# Mutating a minibinder against a Bacteroidales RHS repeat protein

Our target was an RHS repeat protein from Bacteroidales, possibly just one domain of it. The site lay across its strands and adjoining loops, where arginines and a lysine mingled with tyrosines and a leucine. Every structure and outcome here came from computer prediction, and none was measured at the bench.

The target: MKKITLRSKAITLLLLGVISIACAQSSPESLIDKRERKKNMTINEYNTDANGKNRWLDHTTVYNARGNKIEEIEYATYGMRERVLFEYDTTDFCIKEVVYDDRNKVSRIRKYAYNPDGTKKTQYNYLPNGRLYSTKQYQYSK

The starting binder: MDDDELADLFSDDALQELDDLIDAVDNGDVREDEITGSLLAEYRFRRAYRVASPAERARLREEFRRAR

Computed backbone of the complex, before any changes:
């Protein structure tokens, strides 16, 4: 199955006396390779009971042209249970999540601030009417 | 608080967000009538669950599963 994602640059390098076995090229992926693979990808996850009798869609994840997750859907047996839409700043940090309920109505909003090193600093939790009702502060220690 | 039996319904982060919302209402920072839709149902479930006996918690879990 790993066939396809072999990078053209890796193939070119085979000519330099380094043998990269393209069909054996696999995990672990670099962060760059993982992001390239996910560009414009939709991932659907199905569960099956132990005897294979029933199969159901459980989760959908959608990525945009930059490889960022833009939508996540969790399903119940009756259909969509929850949907989250993700928004990014120009440096690809997720700055906002909008959560939708099973009637496709906004149920809550999360916003994020980041430290200069790219780690999360603060999560802000809002009601759909814009009322801030809590924050989470991230403390990092070594 | 034993929230392990809620793992199929809520993530730990979701439960923390609900508890924060309960605190905001109790502190007067948020009115309950500002909470709408499925979040109101989750809020009411969590508020009842926190003070319920083990037997009532089992009923509350089942009722909430059926309502979703």
């Amino acid at each position: 199955m790993k066939k396809i994602t072999l990078r053209s640059k890796a193939i070119t390098l085979l000519l330099l006396g380094v043998i990269s076995i393209a069909c054996a090229q696999s995990s672990p992926e670099s962060l760059i390779d993982k992001r390239e693979r996910k560009k414009n990808m939709t991932i659907n996850e199905y569960n099956t009971d132990a005897n294979g009798k029933n199969r159901w869609l459980d989760h959908t994840t959608v990525y945009n042209a930059r490889g960022n997750k833009i939508e996540e859907i969790e399903y119940a047996t009756y259909g969509m249970r929850e949907r989250v839409l993700f928004e990014y700043d120009t440096t690809d940090f997720c700055i906002k999540e909008v959560v939708y309920d099973d009637r496709n109505k906004v149920s809550r909003i999360r916003k994020y601030a980041y430290n200069p090193d790219g780690t999360k600093k603060t999560q802000y939790n809002y009601l759909p009417n814009g009322r801030l009702y809590s924050t989470k502060q991230y403390q990092y220690s070594k | 608080m034993d929230d392990d039996e809620l793992a199929d319904l809520f993530s730990d982060d979701a439960l923390q967000e609900l508890d924060d919302l309960i605190d905001a209402v109790d502190n007067g920072d948020v009115r309950e009538d500002e909470i709408t839709g499925s979040l109101l149902a989750e809020y009411r479930f969590r508020r009842a669950y926190r003070v319920a006996s083990p037997a009532e918690r089992a009923r509350l879990r089942e009722e909430f599963r059926r309502a979703r």

A script chose each round's mutations and applied them to the running best, initially this 68-residue helical design.

## Round 1: Glu34→Lys, Leu39→Phe, Arg68→Lys

In the binder, loop residue Glu34 bonded to target Asn129 and Arg131, Leu39 in helix 3 touched target Ser107, and terminal Arg68 met target Tyr78 and Arg81. The variant ranked far lower, with no reliable pose. Placing lysine beside Arg131 may have turned attraction into repulsion.

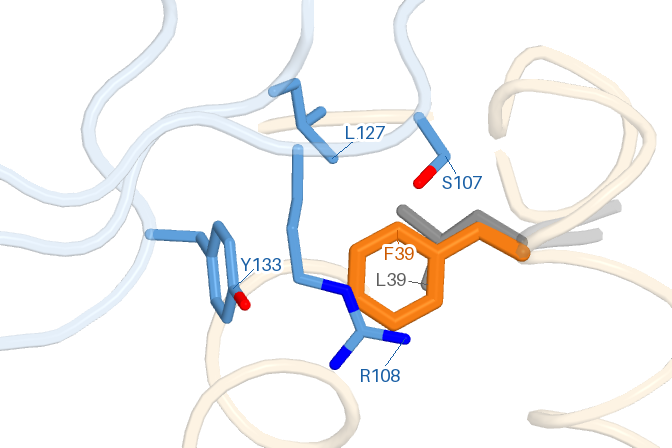
Leu39→Phe overlaid on the earlier pose near target Ser107, Arg108, Leu127 and Tyr133, with the old side chain gray, the new orange and target residues blue. These views use one predicted model apiece and draw its polar contacts as dashes; a bond that most other predictions lack is treated as absent in the text.

## Round 2: Glu17→His, Asp20→Tyr, Asp29→Tyr

On helix 2, Glu17 formed salt bridges with target Arg108 and Arg110, while Asp20 lay against target Tyr133 and hydrogen-bonded to Ser134. Loop residue Asp29 grazed target Arg131. This design ranked lower. The pose moved, and although His17 hydrogen-bonded to Arg110, it probably could not replace a negative charge between arginines.

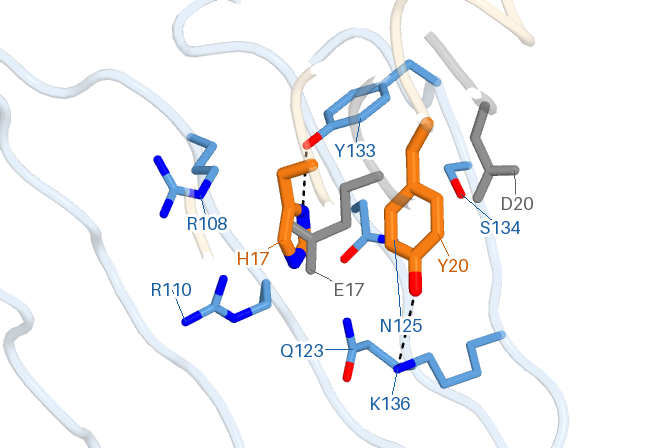
Glu17→His and Asp20→Tyr with target Arg108, Arg110, Tyr133 and Ser134.

## Round 3: Glu17→Pro, Leu39→Phe, Arg68→Lys

Glu17's arginine partners were again involved, along with Leu39's contact with target Ser107 and Arg68's with target Tyr78 and Arg81. The result was inferior by the score. In a shifted pose, Phe39 reached target Arg108 and Tyr133, but Pro17 touched only target Asn125. Proline removed the charge and may also have strained the helix.

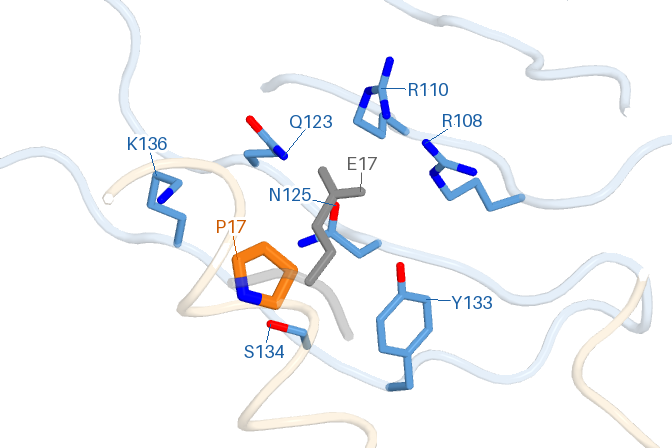
Glu17→Pro with target Arg108, Arg110 and Asn125.

## Round 4: Asp20→Lys, Arg31→Trp, Glu34→Leu

Asp20 bonded to target Ser134, while loop residues Arg31 and Glu34 both lay near target Arg131, one matching its charge and one opposing it. The ranking fell steeply, and no dependable pose emerged. Losing acids and adding lysine plausibly suited this positive surface poorly.

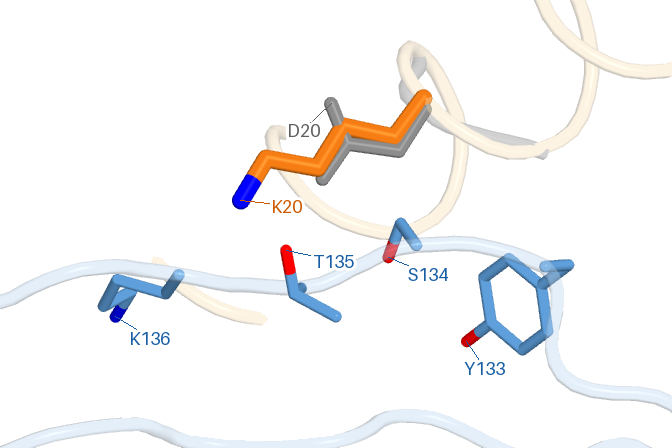
Asp20→Lys overlaid on the earlier pose beside target Tyr133, Ser134 and Lys136.

## Round 5: Asp20→Leu, Ala24→Leu

Both positions sat on helix 2, where Asp20 met target Tyr133 and Ser134 and Ala24 just brushed Tyr133. The pair ranked far lower. The model could not place the binder with confidence, perhaps because the leucines crowded the tyrosine.

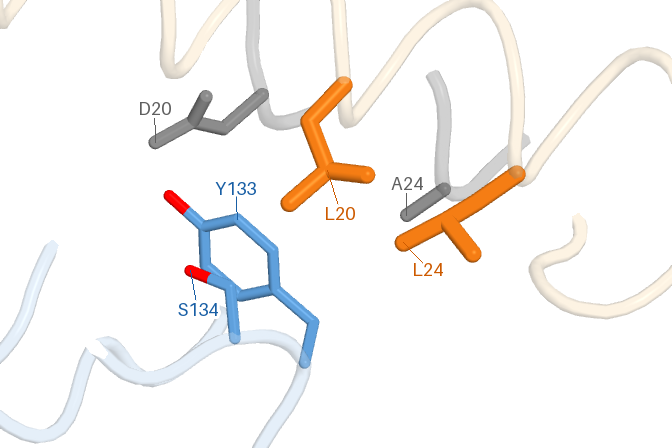
Asp20→Leu and Ala24→Leu by target Tyr133 and Ser134.

## Round 6: Glu17→Ala, Leu39→Trp

Glu17 bridged target Arg108 and Arg110, and Leu39 touched only target Ser107. By the score, this variant was inferior. Trp39 spread to target Arg108, Leu127 and Tyr133, but Ala17 made no salt bridges. The wider contact apparently did not make up for them, though tryptophan itself may have been too large.

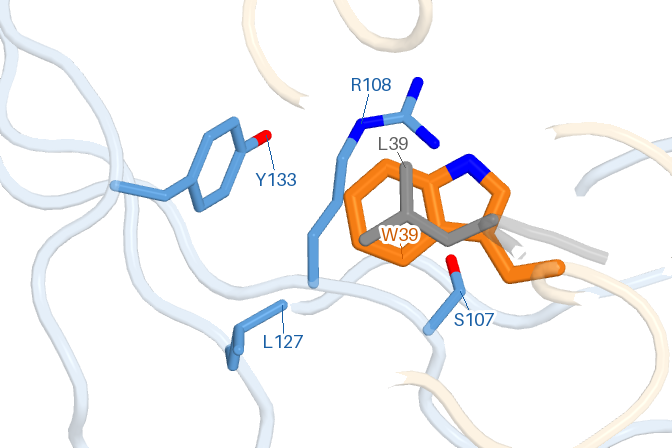
Leu39→Trp among target Ser107, Arg108, Leu127 and Tyr133.

## Round 7: Ile35→Leu, Glu42→Gln, Arg47→Lys

On helix 3, Glu42 paired with target Arg108. Neither Arg47 nor loop residue Ile35 had a lasting partner. The design ranked lower. Leu35 found target Leu127, but neutral Gln42 scarcely reached Arg108, so the lost charge pairing was a plausible cost.

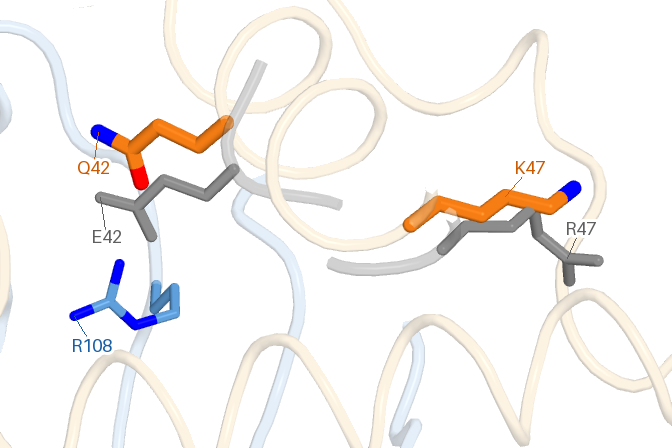
Glu42→Gln and Arg47→Lys, with target Arg108.

## Round 8: Asp20→Ser, Glu34→Gln

Asp20 hydrogen-bonded to target Ser134, and Glu34 engaged target Asn129 and Arg131. The variant proved far inferior by the score and had no trustworthy pose. Both replacements could still form hydrogen bonds, suggesting that charge mattered at one position or both.

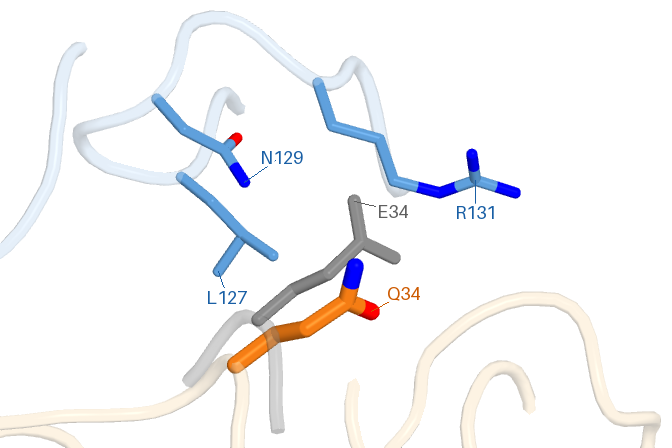
Glu34→Gln near target Leu127, Asn129 and Arg131.

## Round 9: Asp20→Arg, Val30→Thr, Glu42→Asn

Asp20 met target Ser134, loop residue Val30 rested against target Arg131 and Tyr133, and Glu42 paired with target Arg108. This combination ranked far lower, with its placement uncertain. A more positive binder and a less greasy loop could both have contributed.

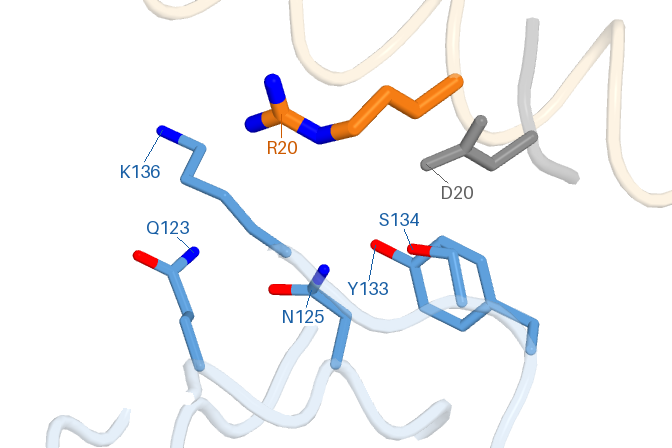
Asp20→Arg near target Tyr133, Ser134 and Lys136.

## Round 10: Asp13→Gln, Leu39→Phe

Asp13, on helix 2, formed a salt bridge with target Lys136, and Leu39 touched target Ser107. The design ranked higher, and both mutations were carried forward.

Gln13 settled against target Arg110, and Phe39 against target Arg108 and Leu127, although binder Glu42 lost its salt bridge. An aromatic ring can cover both an arginine and a nonpolar neighbor, which may have helped, but neither mutation was tested alone. Phe39's earlier appearances had come with the loss of Glu34 or Glu17, possibly masking a benefit.

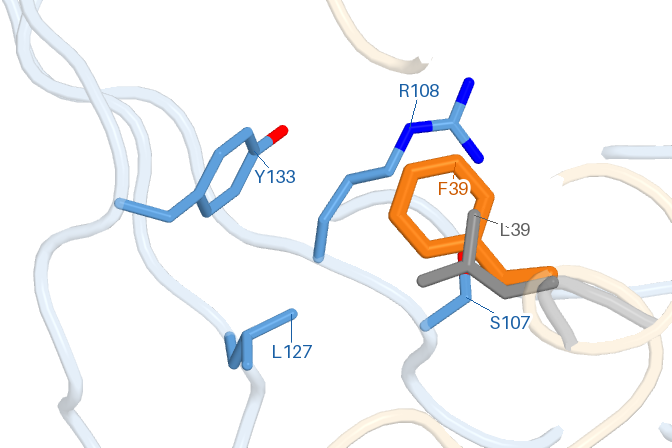
Leu39→Phe among target Ser107, Arg108, Leu127 and Tyr133.

## Round 11: Asp20→Gly, Asp26→Glu

On helix 2, Asp20 lay against target Tyr133 and Ser134, while Asp26 had no regular contact. The variant ranked about level, so the running best stayed. Gly20 hardly touched those residues, and binder Gln16 gained a hydrogen bond to target Lys136. Asp20 thus seemed dispensable in this background, and the earlier setbacks may have reflected bulk or accompanying mutations.

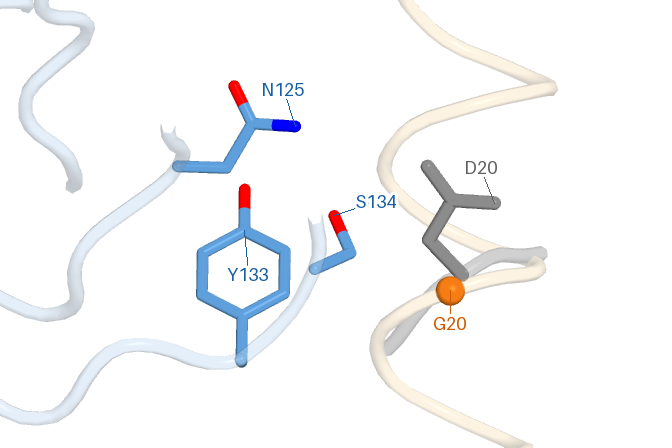
Asp20→Gly beside target Asn125, Tyr133 and Ser134.

## Round 12: Ala14→Glu, Gln16→Asp, Arg47→Lys

Ala14, on helix 2, grazed target Arg108, while Gln16 and Arg47 had no steady partners. The result was superior by the score and became the running best, with all three mutations kept.

Asp16 formed a salt bridge with target Lys136, the partner Asp13 once had, and binder Glu42 regained target Arg108. Those pairings probably outweighed Glu14's closeness to the like-charged target Glu82. Lys47 still made no stable contact.

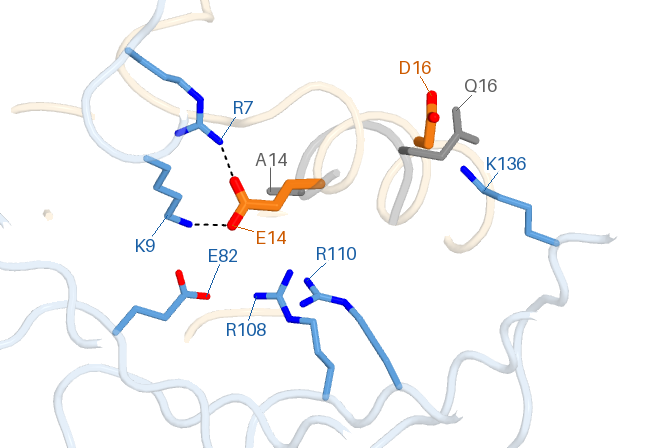
Ala14→Glu and Gln16→Asp with target Glu82, Arg108, Arg110 and Lys136.

## Round 13: Glu5→Ile, Gly37→Ile, Glu42→Gln

Glu5, on helix 1, had no lasting contact, loop residue Gly37 skimmed target Asp101, and Glu42 paired with target Arg108. The design ranked far lower. The pose shifted, none of the new residues held the target, and binder Ser38 lost its backbone hydrogen bond to Asp101. Besides the missing charge, a branched side chain may have distorted the loop.

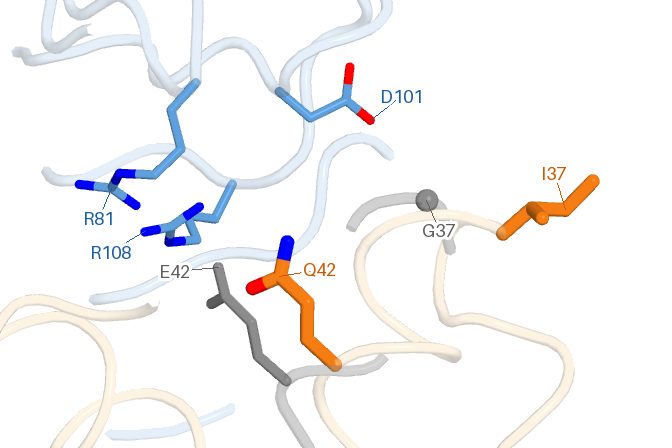
Glu42→Gln and Gly37→Ile with target Arg81, Asp101 and Arg108.

## Round 14: Ala24→Val, Arg68→Leu

Ala24 brushed target Tyr133, and Arg68 lay against target Arg81 despite their shared charge. By the score, the pair was far inferior. Leu68 still touched Arg81, and Val24 met Tyr133 while binder Val30 lost it. Crowding was possible, as in round 5, but the contacts did not explain so large a drop.

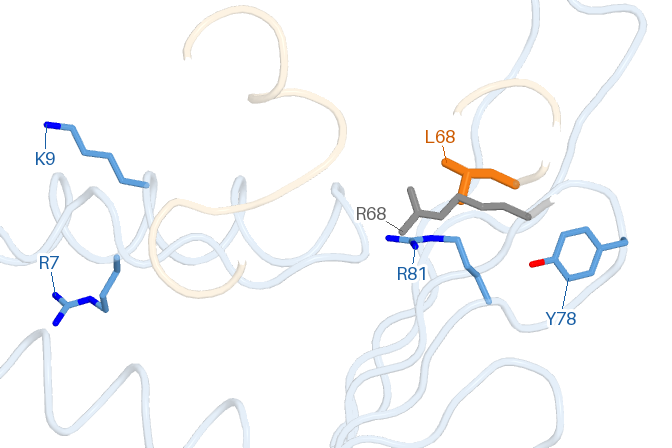
Arg68→Leu near target Tyr78 and Arg81.

## Round 15: Ala7→Leu, Glu14→Trp

Ala7, on helix 1, had no steady partner, and Glu14 sat near target Glu82. The variant ranked far lower. Trp14 pressed against Glu82 and target Arg108, the pose moved, and binder Asp16 lost target Lys136. The large ring probably displaced helix 2, outweighing any relief from repulsion.

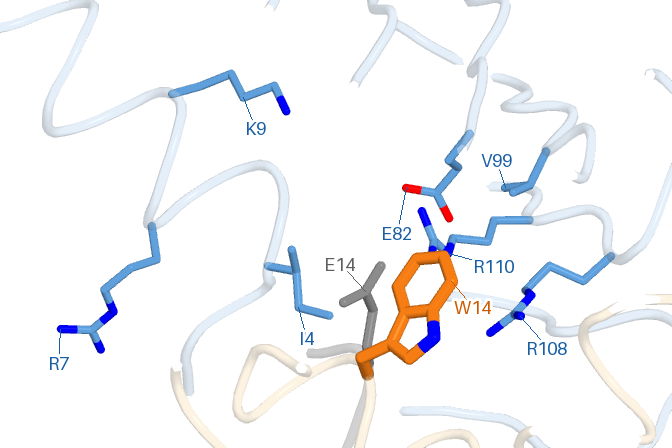
Glu14→Trp with target Glu82, Arg108 and Arg110.

## Round 16: Glu17→Leu, Phe39→Leu

Glu17 bridged target Arg108 and Arg110, and Phe39 covered target Ser107, Arg108, Leu127 and Tyr133. This design ranked lower. In the altered pose, Leu17 met target Asn125 and Lys136, binder Asp16 lost its salt bridge, and Leu39 kept only Ser107 and Arg108. Both the charge and the ring were likely missed.

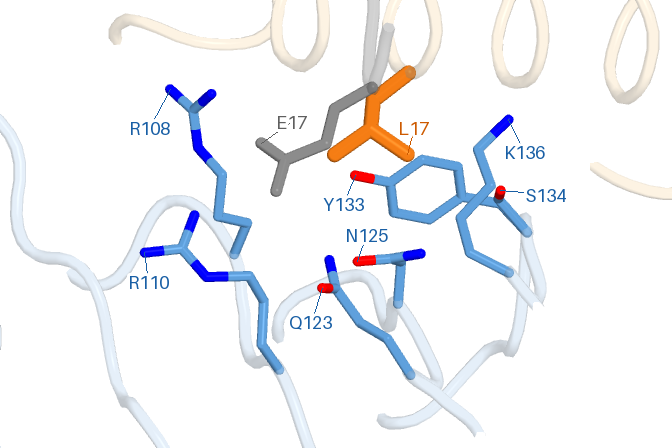
Glu17→Leu with target Arg108, Arg110, Asn125 and Lys136.

## Round 17: Ala7→Pro, Asp12→Asn

Neither Ala7 on helix 1 nor Asp12 on helix 2 had a lasting target contact. The variant was inferior by the score. The replacements had none either, so contacts offered no explanation, though proline may have disturbed helix 1.

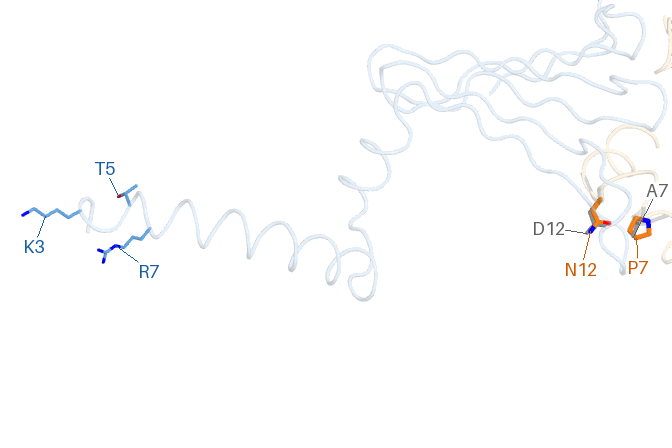
Ala7→Pro and Asp12→Asn with target Lys3, Thr5 and Arg7.

## What this target wants from a binder

The overall best came from round 12 and carried Asp13→Gln, Ala14→Glu, Gln16→Asp, Leu39→Phe and Arg47→Lys. It ranked far higher than the start, with a confidently predicted interface.

Its sequence: MDDDELADLFSDQELDELDDLIDAVDNGDVREDEITGSFLAEYRFRKAYRVASPAERARLREEFRRAR

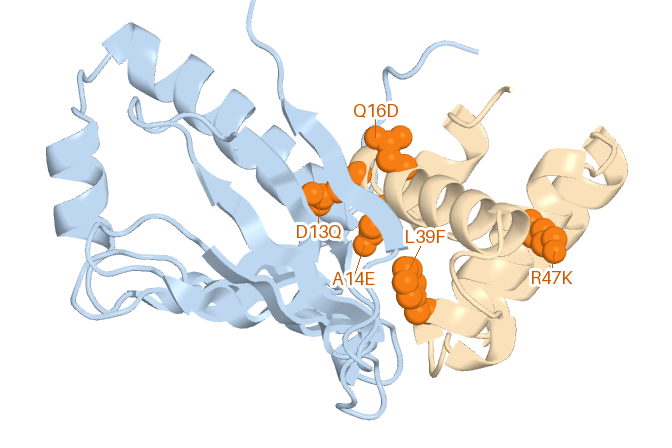
The final complex, with the target pale blue, the binder pale orange and side chains that differ from the start as orange spheres.

The predictions favored acidic side chains facing the target's positive ones: binder Glu17 at Arg108 and Arg110, Glu34 at Arg131, Glu42 at Arg108, and Asp16 at Lys136. Every variant replacing Glu17, Glu34 or Glu42 ranked lower, and those replacing Glu34 had no reliable pose.

They also favored nonpolar cover, with binder Phe39 over target Arg108, Leu127 and Tyr133, and binder Leu21 and Val30 against that same tyrosine. Binder Ser38 added a backbone hydrogen bond to target Asp101, and position 20 accepted aspartate or glycine.

Because mutations always came in groups, these preferences remained inferences. Within that limit, the predictions argued against bulk at binder positions 14, 20, 24 and 37, proline in the helices, and neutralizing or reversing the acids that face the target's arginines.